The target was a DoxX family protein from Oligoflexus, possibly a single domain of the full protein. Its binding site was mostly helical, combining a hydrophobic stretch, a more polar stretch with glutamates and a histidine, and a short loop.

Target sequence: MRSKIGWVLSVLPSLLLLFSGFNKIMATEEVLAGLTHFGIDPAHIKGLGVLEIMITLLYLIPRTSFIGAILLTGWMGGAIFTHVRVGDPYFMQVAVAFLIWIGFGLRHYSEVLPLLGMRKPTR

Starting binder, a nanobody (VHH): QVQLVESGGGLVQAGGSLRLSCAASGNIAAYRIWGWYRQTPGSQRELVATISYYGDYPAGNTNYVDSVKGRFTISGDNAKNTVYLQMSSLKPEDTAVYYCNLLNPLLGDFYYRLYWGQGTQVTVSS

Computed backbone of the complex, before any changes:
């Protein structure tokens, strides 16, 4: 029940991240135009695309999902800062960051509550 | 579904001024990144200037290539879905075909639509 909702909230932002990562690997004209606007050197864009896909897959795999969520938080922080630097809107990047953790928390409910001090770890 | 039409090109003497316009037809997103590029025969298209908007407000900084800083100004008229390039103190080196583009970051930069105009010739005689 919570796990099903957690998976929906995890998969939706993950599809966006995977699609975005794929377009970076392909160095599409659209991606390059965005980099020009943000003043970002395109030399590393394909590597960033690979990284984006890799950390998203870590997030989706239950065994590594905590590490994936941490790395995706760093990824979204970078995206937020990129938009802030040029004065562009960033609310979608913030929303994705929150969805990542809500999805993770609902998938791993019994493990997250003790970290928030809400109940004892179950063993 | 979005078409860009450039206008305002032509022949001008060195030191003169010219104003390029690029009008978008159709429904465009609130978050818009406009660009002006130029190309000479045998070369790749190069950036001249960019500007971004969210709704009626400028969203970010303008960017200019170093060779046009202080001479060219990019601006927009959101009521007309139009971007302008005011070119002053023109030099023969500025001779090129000028293209505008419009980048619509959809879904907060996870997906983009990119549109190009057909180009307008600018010729600066000495």
């Amino acid at each position: 029940m919570r796990s099903k909702i957690g998976w929906v909230l995890s998969v939706l932002p993950s599809l966006l991240l995977l699609f975005s990562g794929f377009n970076k690997i392909m160095a599409t004209e659209e991606v390059l135009a965005g980099l020009t606007h943000f003043g970002i050197d395109p030399a590393h864009i394909k590597g960033l695309g690979v990284l984006e896909i890799m950390i998203t897959l870590l997030y989706l795999i239950p065994r590594t999902s905590f590490i994936g969520a941490i790395l995706l938080t760093g990824w979204m922080g970078g995206a937020i800062f990129t938009h802030v630097r040029v004065g562009d809107p960033y609310f979608m990047q913030v929303a994705v960051a929150f969805l990542i953790w809500i999805g993770f928390g609902l998938r791993h409910y019994s493990e997250v509550l003790p970290l928030l001090g809400m109940r004892k770890p179950t063993r | 579904q979005v078409q860009l039409v450039e206008s305002g090109g032509g022949l001008v003497q060195a030191g003169g001024s010219l104003r390029l316009s690029c009008a978008a037809s159709g429904n465009i997103a609130a978050y818009r990144i406009w660009g002006w590029y130029r190309q000479t025969p045998g070369s790749q298209r190069e950036l001249v200037a960019t500007i971004s908007y969210y709704g009626d407000y400028p969203a970010g900084n303008t960017n200019y290539v170093d060779s046009v800083k202080g001479r060219f100004t990019i601006s927009g008229d959101n009521a007309k879905n139009t971007v302008y390039l005011q070119m002053s103190s023109l030099k023969p080196e500025d001779t090129a075909v000028y293209y505008c583009n419009l980048l619509n970051p959809l879904l907060g930069d996870f997906y983009y639509r990119l549109y190009w105009g057909q180009g307008t010739q600018v010729t600066v005689s000495s």

Residues are numbered sequentially along each chain, rather than by an antibody scheme. All structures and effects described here were predicted by computation, and none was tested experimentally. Each design was made from, and compared with, the best one so far, called the working design.

## Design 1: I33Q/G108V

With I33Q/G108V, the modelled complex seemed far more loosely bound. In the starting binder, Ile33 of CDR1 lay against target His37, and the backbone of Gly108 in CDR3 hydrogen-bonded to target Gln93. The variant could not be placed reliably on the target. A branched valine may have restricted a backbone that needed glycine's freedom, though neither mutation was tried alone.

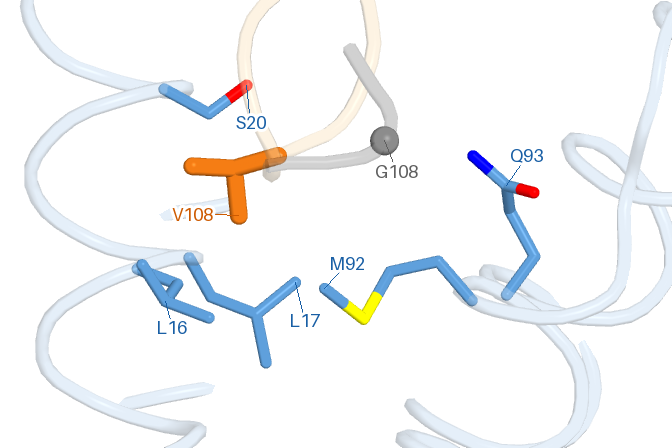
G108V near target Leu16, Leu17 and Gln93, with the variant laid onto the earlier pose, the old side chain gray, the new one orange and target residues blue. Dashes in these pictures mark polar contacts in a single prediction; a bond that most other predictions lack is treated as absent in the text.

## Design 2: S52T

S52T gave a binder predicted to bind more weakly than the working design. Ser52 in CDR2 had hydrogen-bonded to target Asp88, whereas threonine only grazed target His37. Binder Tyr112 gained contact with target Gly34, but framework Leu47 left target Thr36. The lost hydrogen bond plausibly went uncompensated in this setting, and the starting binder was retained.

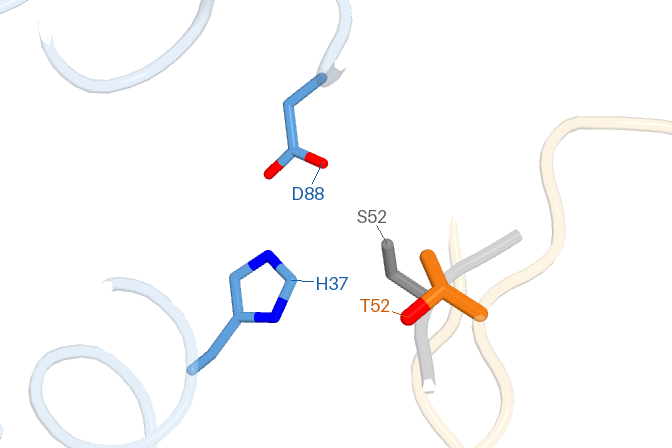
S52T with target His37 and Asp88.

## Design 3: S52T/D109G

Making S52T/D109G raised predicted binding. This time Thr52 both packed against target His37 and hydrogen-bonded to it. In CDR3, Asp109 had touched and hydrogen-bonded to target His83. Glycine gave that up and merely brushed target Gln93, but the backbone of binder Gly108 took over a bond to His83.

Since S52T alone had fared worse, D109G made the difference. Removing a charged side chain may have let the loop settle more comfortably. This became the working design.

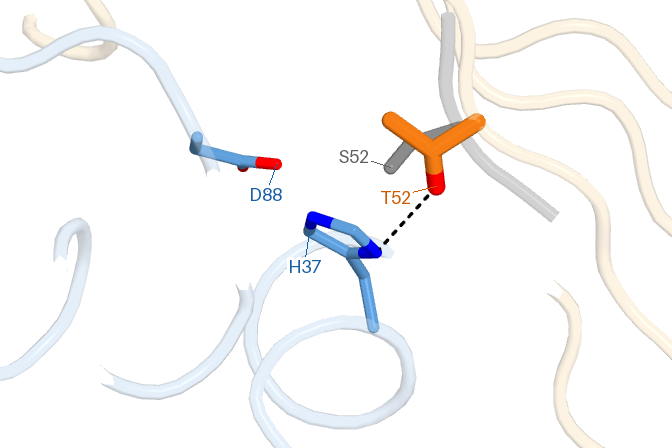
S52T alongside target His37 and Asp88.

## Design 4: I33Q/G109H

The I33Q/G109H variant showed a loss of predicted affinity. Gln33 added a hydrogen bond to the existing contact with target His37. His109 reached target Asp88 and Pro89, and its backbone bonded to target His83 and Gln93. However, binder Gly108 lost its own bonds to those two residues, and binder Tyr54 left Pro89. The larger histidine may have rearranged the loop, with new contacts simply displacing old ones.

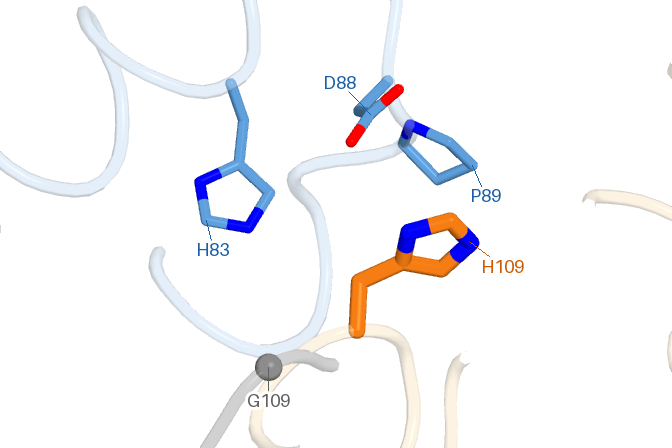
G109H with target His83, Asp88 and Pro89.

## Design 5: G108E/L114H

Predicted binding deteriorated sharply after G108E/L114H. Gly108 had supplied backbone hydrogen bonds to target His83 and Gln93, while Leu114, late in CDR3, had rested on target Glu29, Glu30 and Ala33. No dependable binding arrangement emerged. As in design 1, a side chain at position 108 may have been hard to accommodate, but losing the leucine could also have been responsible.

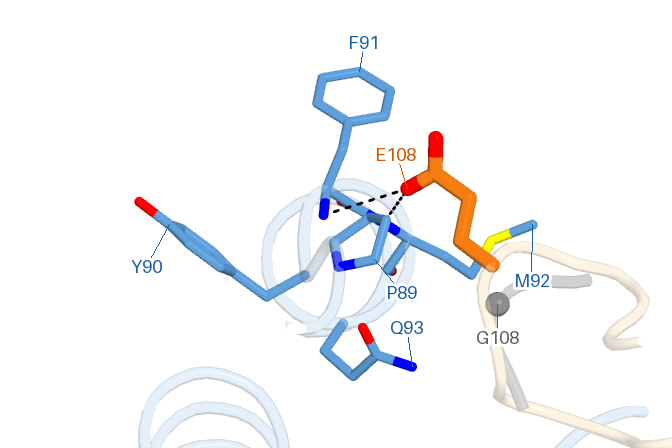
G108E beside target residues Pro89 through Gln93.

## Design 6: N104Q

When N104Q was introduced, binding was predicted to improve. Neither asparagine nor the slightly longer glutamine at this CDR3 position made lasting contact with the target, so the contacts did not explain the gain. An effect on the loop's own shape was one possibility. Gln104 joined Thr52 and Gly109 in the working design.

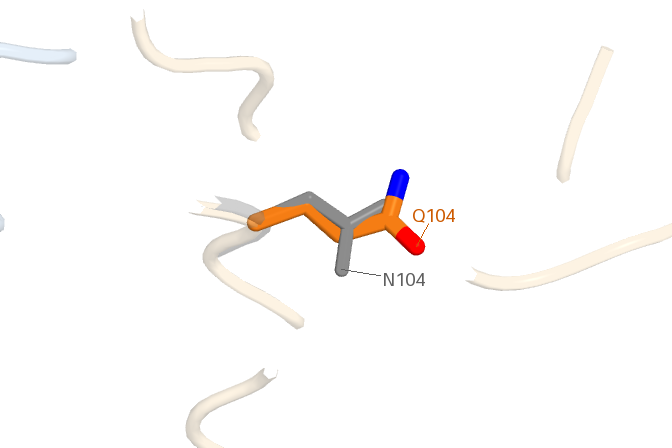
N104Q, with no target residue close enough to be drawn.

## Design 7: Y54M/L114R

With Y54M/L114R, the complex seemed much less tightly bound in the model. Met54 in CDR2 kept the tyrosine's contact with target Pro89. Arg114, however, only skimmed target Ala33, where leucine had also covered Glu29 and Glu30. The binder shifted, and framework Trp116 lost its hydrogen bond to target Glu29. Arginine might look a natural partner for two glutamates, yet no salt bridge appeared. Leucine's compact nonpolar shape may have suited that surface better.

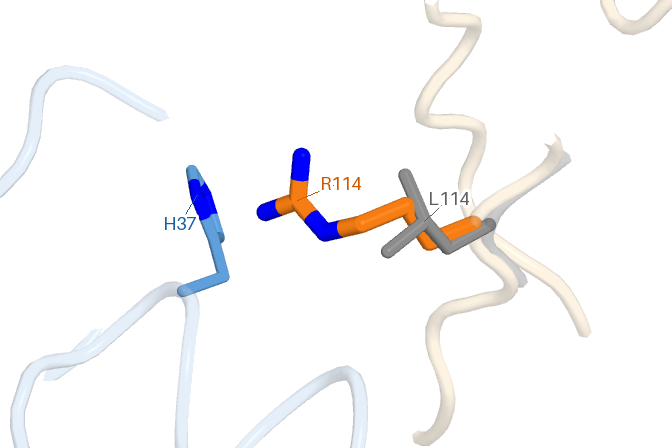
L114R near target His37, with the old binder laid onto the new pose.

## Design 8: F110Y/Y111N

The F110Y/Y111N binder was expected to bind more weakly than the working design. Both CDR3 positions kept their partners: target Leu16, Leu17, Met92 and Val96 for residue 110, and target Phe19 for residue 111. The contacts alone therefore gave no explanation. Chemically, both mutations added polarity against hydrophobic residues, and burying a hydroxyl or an amide without a hydrogen-bond partner is usually costly.

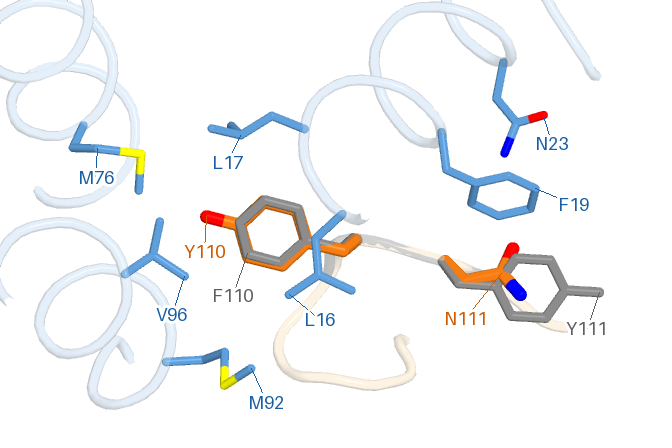
F110Y/Y111N among target Leu16, Leu17, Phe19, Met92 and Val96.

## Design 9: A29P/T52S

Making A29P/T52S lowered predicted binding. Binder position 29, in CDR1, had no persistent target contact as either alanine or proline. Restoring Ser52 exchanged packing against target His37 for a hydrogen bond to it, without recovering the original bond to target Asp88. Threonine's methyl group may have been useful by this stage, or proline may have strained CDR1.

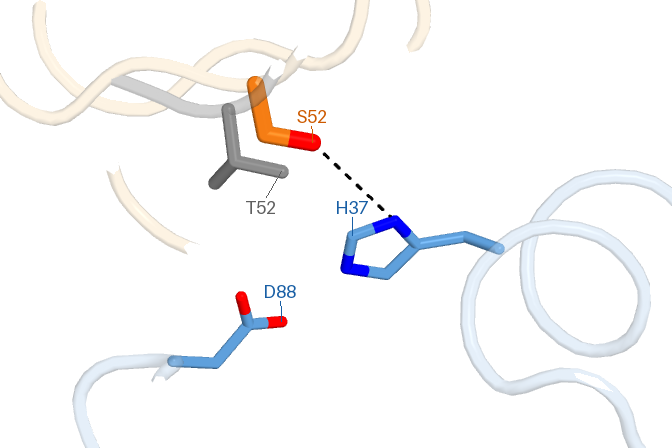
T52S with target His37 and Asp88.

## Design 10: L103D/Y112H

The L103D/Y112H variant suffered a large loss of predicted affinity. In CDR3, Leu103 had lain against target Ala33, and Tyr112 against target Glu30 and Gly34. The model found no convincing placement for the mutated binder. Aspartate put a negative charge where leucine had met a nonpolar methyl group, on a stretch already carrying two glutamates. That was a plausible cause, although the histidine may have contributed.

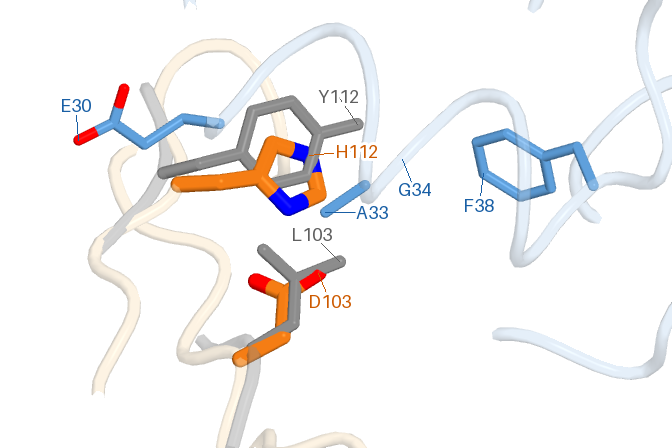
L103D/Y112H with target Glu30, Ala33, Gly34 and Phe38.

## Design 11: Y112K

After Y112K, predicted binding remained comparable. Lysine kept contact with target Glu30 but not Gly34, while binder Trp116 gained packing against target Glu29. An aromatic ring was apparently dispensable here, and a positive charge near the glutamate brought no net benefit. The working design kept Tyr112.

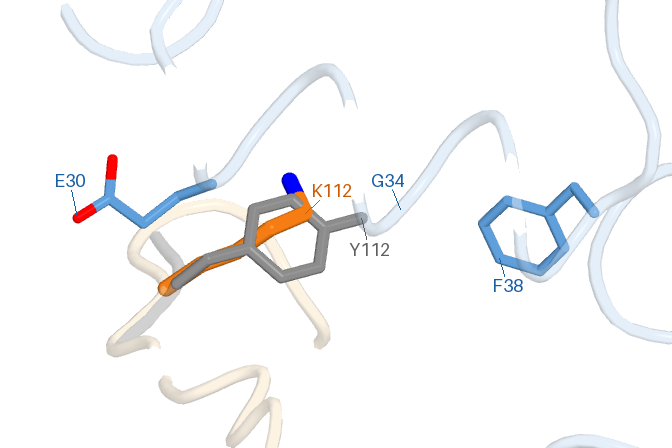
Y112K with target Glu30, Gly34 and Phe38.

## Design 12: Y111F/L114R

When Y111F/L114R was introduced, binding was predicted to weaken greatly. Phe111 stayed on target Phe19 and also reached target Leu16. Arg114 retained only Ala33 of the leucine's three target partners, and binder Trp116 again lost its hydrogen bond to target Glu29. The same damage had appeared in design 7 with a different companion mutation, which cast suspicion on L114R without isolating it.

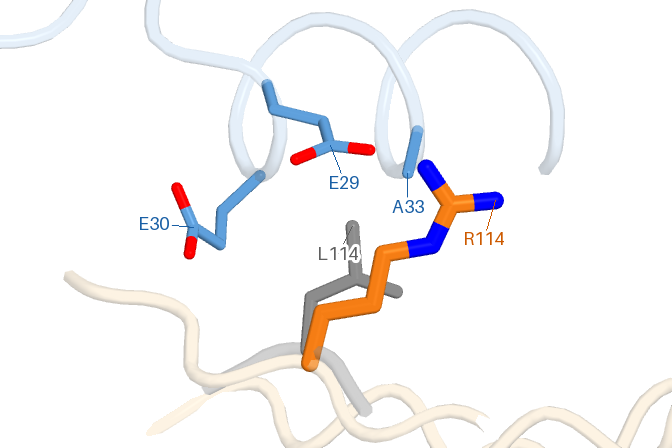
L114R with target Glu29, Glu30 and Ala33.

## Design 13: I33S/Y54I

With I33S/Y54I, the predicted complex seemed more loosely bound. Ser33 still touched target His37, but Ile54 met target Gly87 instead of Pro89. Binder Tyr31 lost its hydrogen bond to target Asp88, and binder Tyr112 left target Glu30. Backbone bonding to target Gln93 passed from binder Gly108 to Gly109. Aromatic rings often stack well on proline, so removing Tyr54 may have loosened the hold on the target loop, though the smaller residue at 33 could also have mattered.

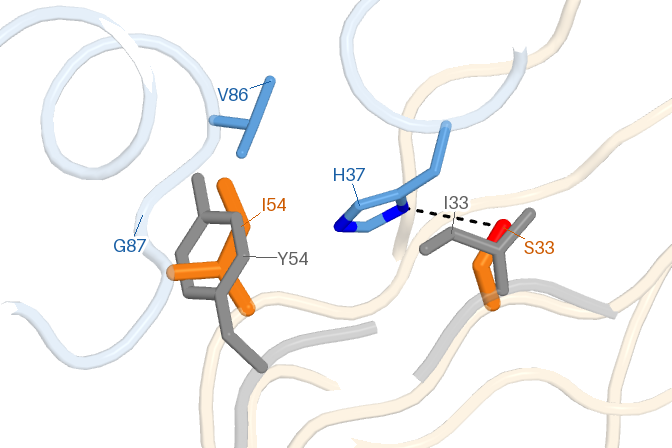
I33S/Y54I near target His37, Val86 and Gly87, with the old binder laid onto the new pose.

## Design 14: I33H/Y54F

I33H/Y54F produced a binder computed to bind far more weakly than the working design. His33 kept contact with target His37 and formed hydrogen bonds to both it and target Asp88. Meanwhile, binder Tyr31 lost its bond to Asp88, and Phe54 made no stable target contact despite keeping a ring. CDR3 contacts rearranged as in design 13. Histidine may have competed with Tyr31 for the aspartate, but that bond had also vanished with Ser33, so a broader disturbance seemed likely.

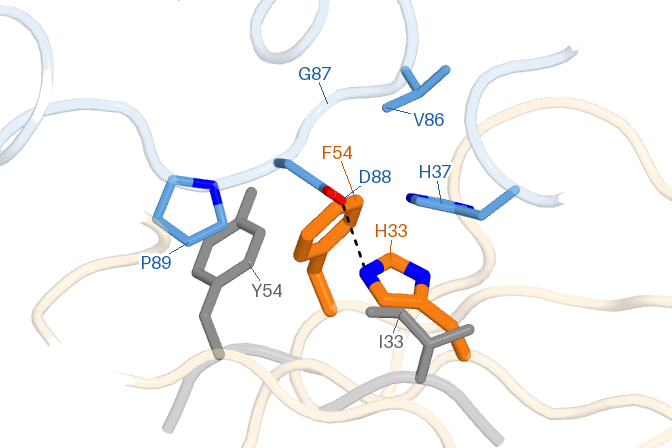
I33H/Y54F with target His37 and residues Val86 through Pro89.

## Design 15: G55L/G109S

Making G55L/G109S increased predicted binding. Position 55 in CDR2 had no sustained target contact before or after. Gly109 by now had none either, whereas serine hydrogen-bonded to target His83. Binder Leu107 gained contact with target Leu16, and binder Phe110 traded target Met92 for Ser20.

Serine may have offered the histidine a partner without the charge of aspartate or the bulk of another histidine. An indirect contribution from Leu55 could not be excluded, and both mutations entered the working design.

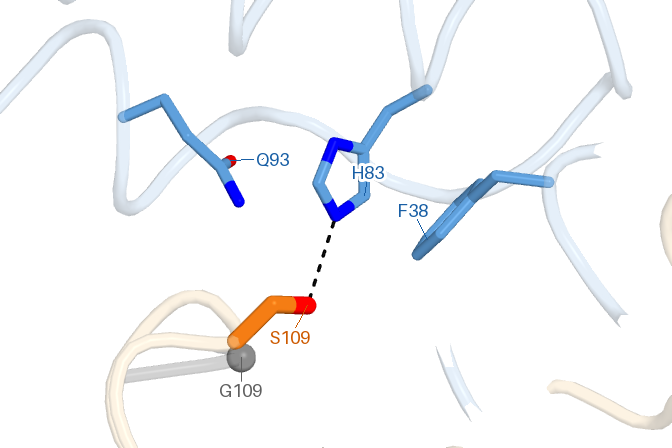
G109S with target Phe38, His83 and Gln93.

## Design 16: Y31W/A59Y

For Y31W/A59Y, predicted affinity was about level with the working design. Trp31 in CDR1 preserved the tyrosine's packing against target His83, Asp88 and Pro89, but not its hydrogen bond to Asp88. Ala59 in CDR2 had lightly touched target Gly87 and Asp88, while Tyr59 made no regular contact, and binder Gly60 lost its backbone bond to Gly87. The larger tryptophan ring may have offset the missing bonds. Neither mutation was carried forward.

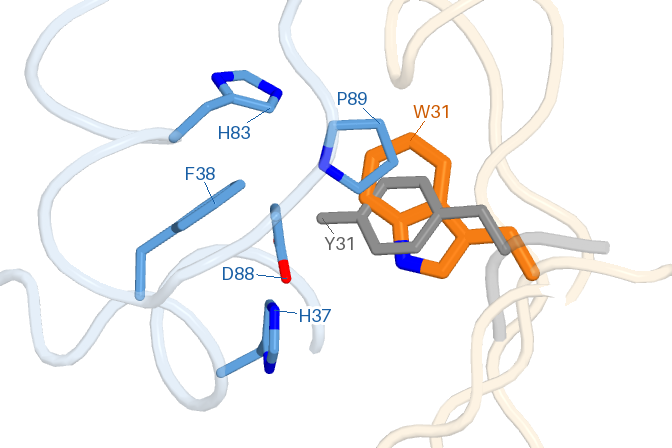
Y31W with target His83, Asp88 and Pro89.

## Design 17: I33P/F110M

Modelled binding deteriorated markedly after I33P/F110M. Pro33 still touched target His37. Phe110 had nestled among target Leu16, Leu17, Ser20, Met76 and Val96, but methionine kept only Leu16, turning to Met92 and Gln93. The binder moved, and its Arg32 formed a salt bridge with target Asp88 while Tyr31 lost its contacts with Asp88 and His83. A flexible chain may have filled the hydrophobic patch less well than a ring, and proline may have distorted CDR1.

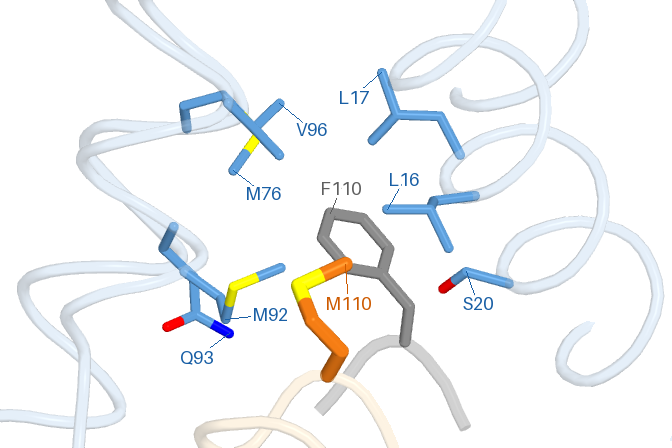
F110M among target Leu16, Leu17, Ser20, Met76, Met92, Gln93 and Val96.

## The final design

The best overall was design 15, carrying S52T/G55L/N104Q/D109S relative to the start. It was predicted to bind far better than the starting nanobody, with a confidently modelled interface.

Final sequence: QVQLVESGGGLVQAGGSLRLSCAASGNIAAYRIWGWYRQTPGSQRELVATITYYLDYPAGNTNYVDSVKGRFTISGDNAKNTVYLQMSSLKPEDTAVYYCNLLQPLLGSFYYRLYWGQGTQVTVSS

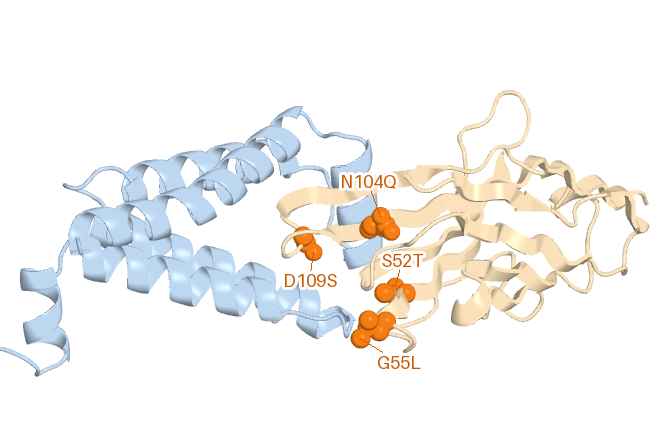
The final complex, with the target pale blue, the binder pale orange and side chains that differ from the start as orange spheres.

## What this target wants

The predictions favored hydrophobic CDR3 side chains on the target's nonpolar patch: Phe110 against Leu16, Leu17, Met76 and Val96, Leu107 against Leu16, and an aromatic residue at 111 against Phe19. They also favored binder Leu103 and Leu114 along target Glu29 to Ala33, with binder Trp116 bonding to Glu29. Binder position 112 accepted tyrosine or lysine.

Near target His83 and Gln93, the preferred binder residues were glycine at 108 and a small, uncharged residue at 109. Binder Ile33 and Thr52 suited target His37, the threonine only once Asp109 was gone. An aromatic residue at 31, Tyr54 and the Gly60 backbone held the target's Gly87 to Pro89 loop. Gln104 helped without direct contact, while Leu55's role remained uncertain.

The predictions argued against replacing binder Ile33, Tyr54, Gly108 or Phe110, and against charged residues at 103 or 114, although all of that evidence came from paired mutations. Extra hydrogen bonds or salt bridges did not improve predicted binding when they came at the expense of established contacts.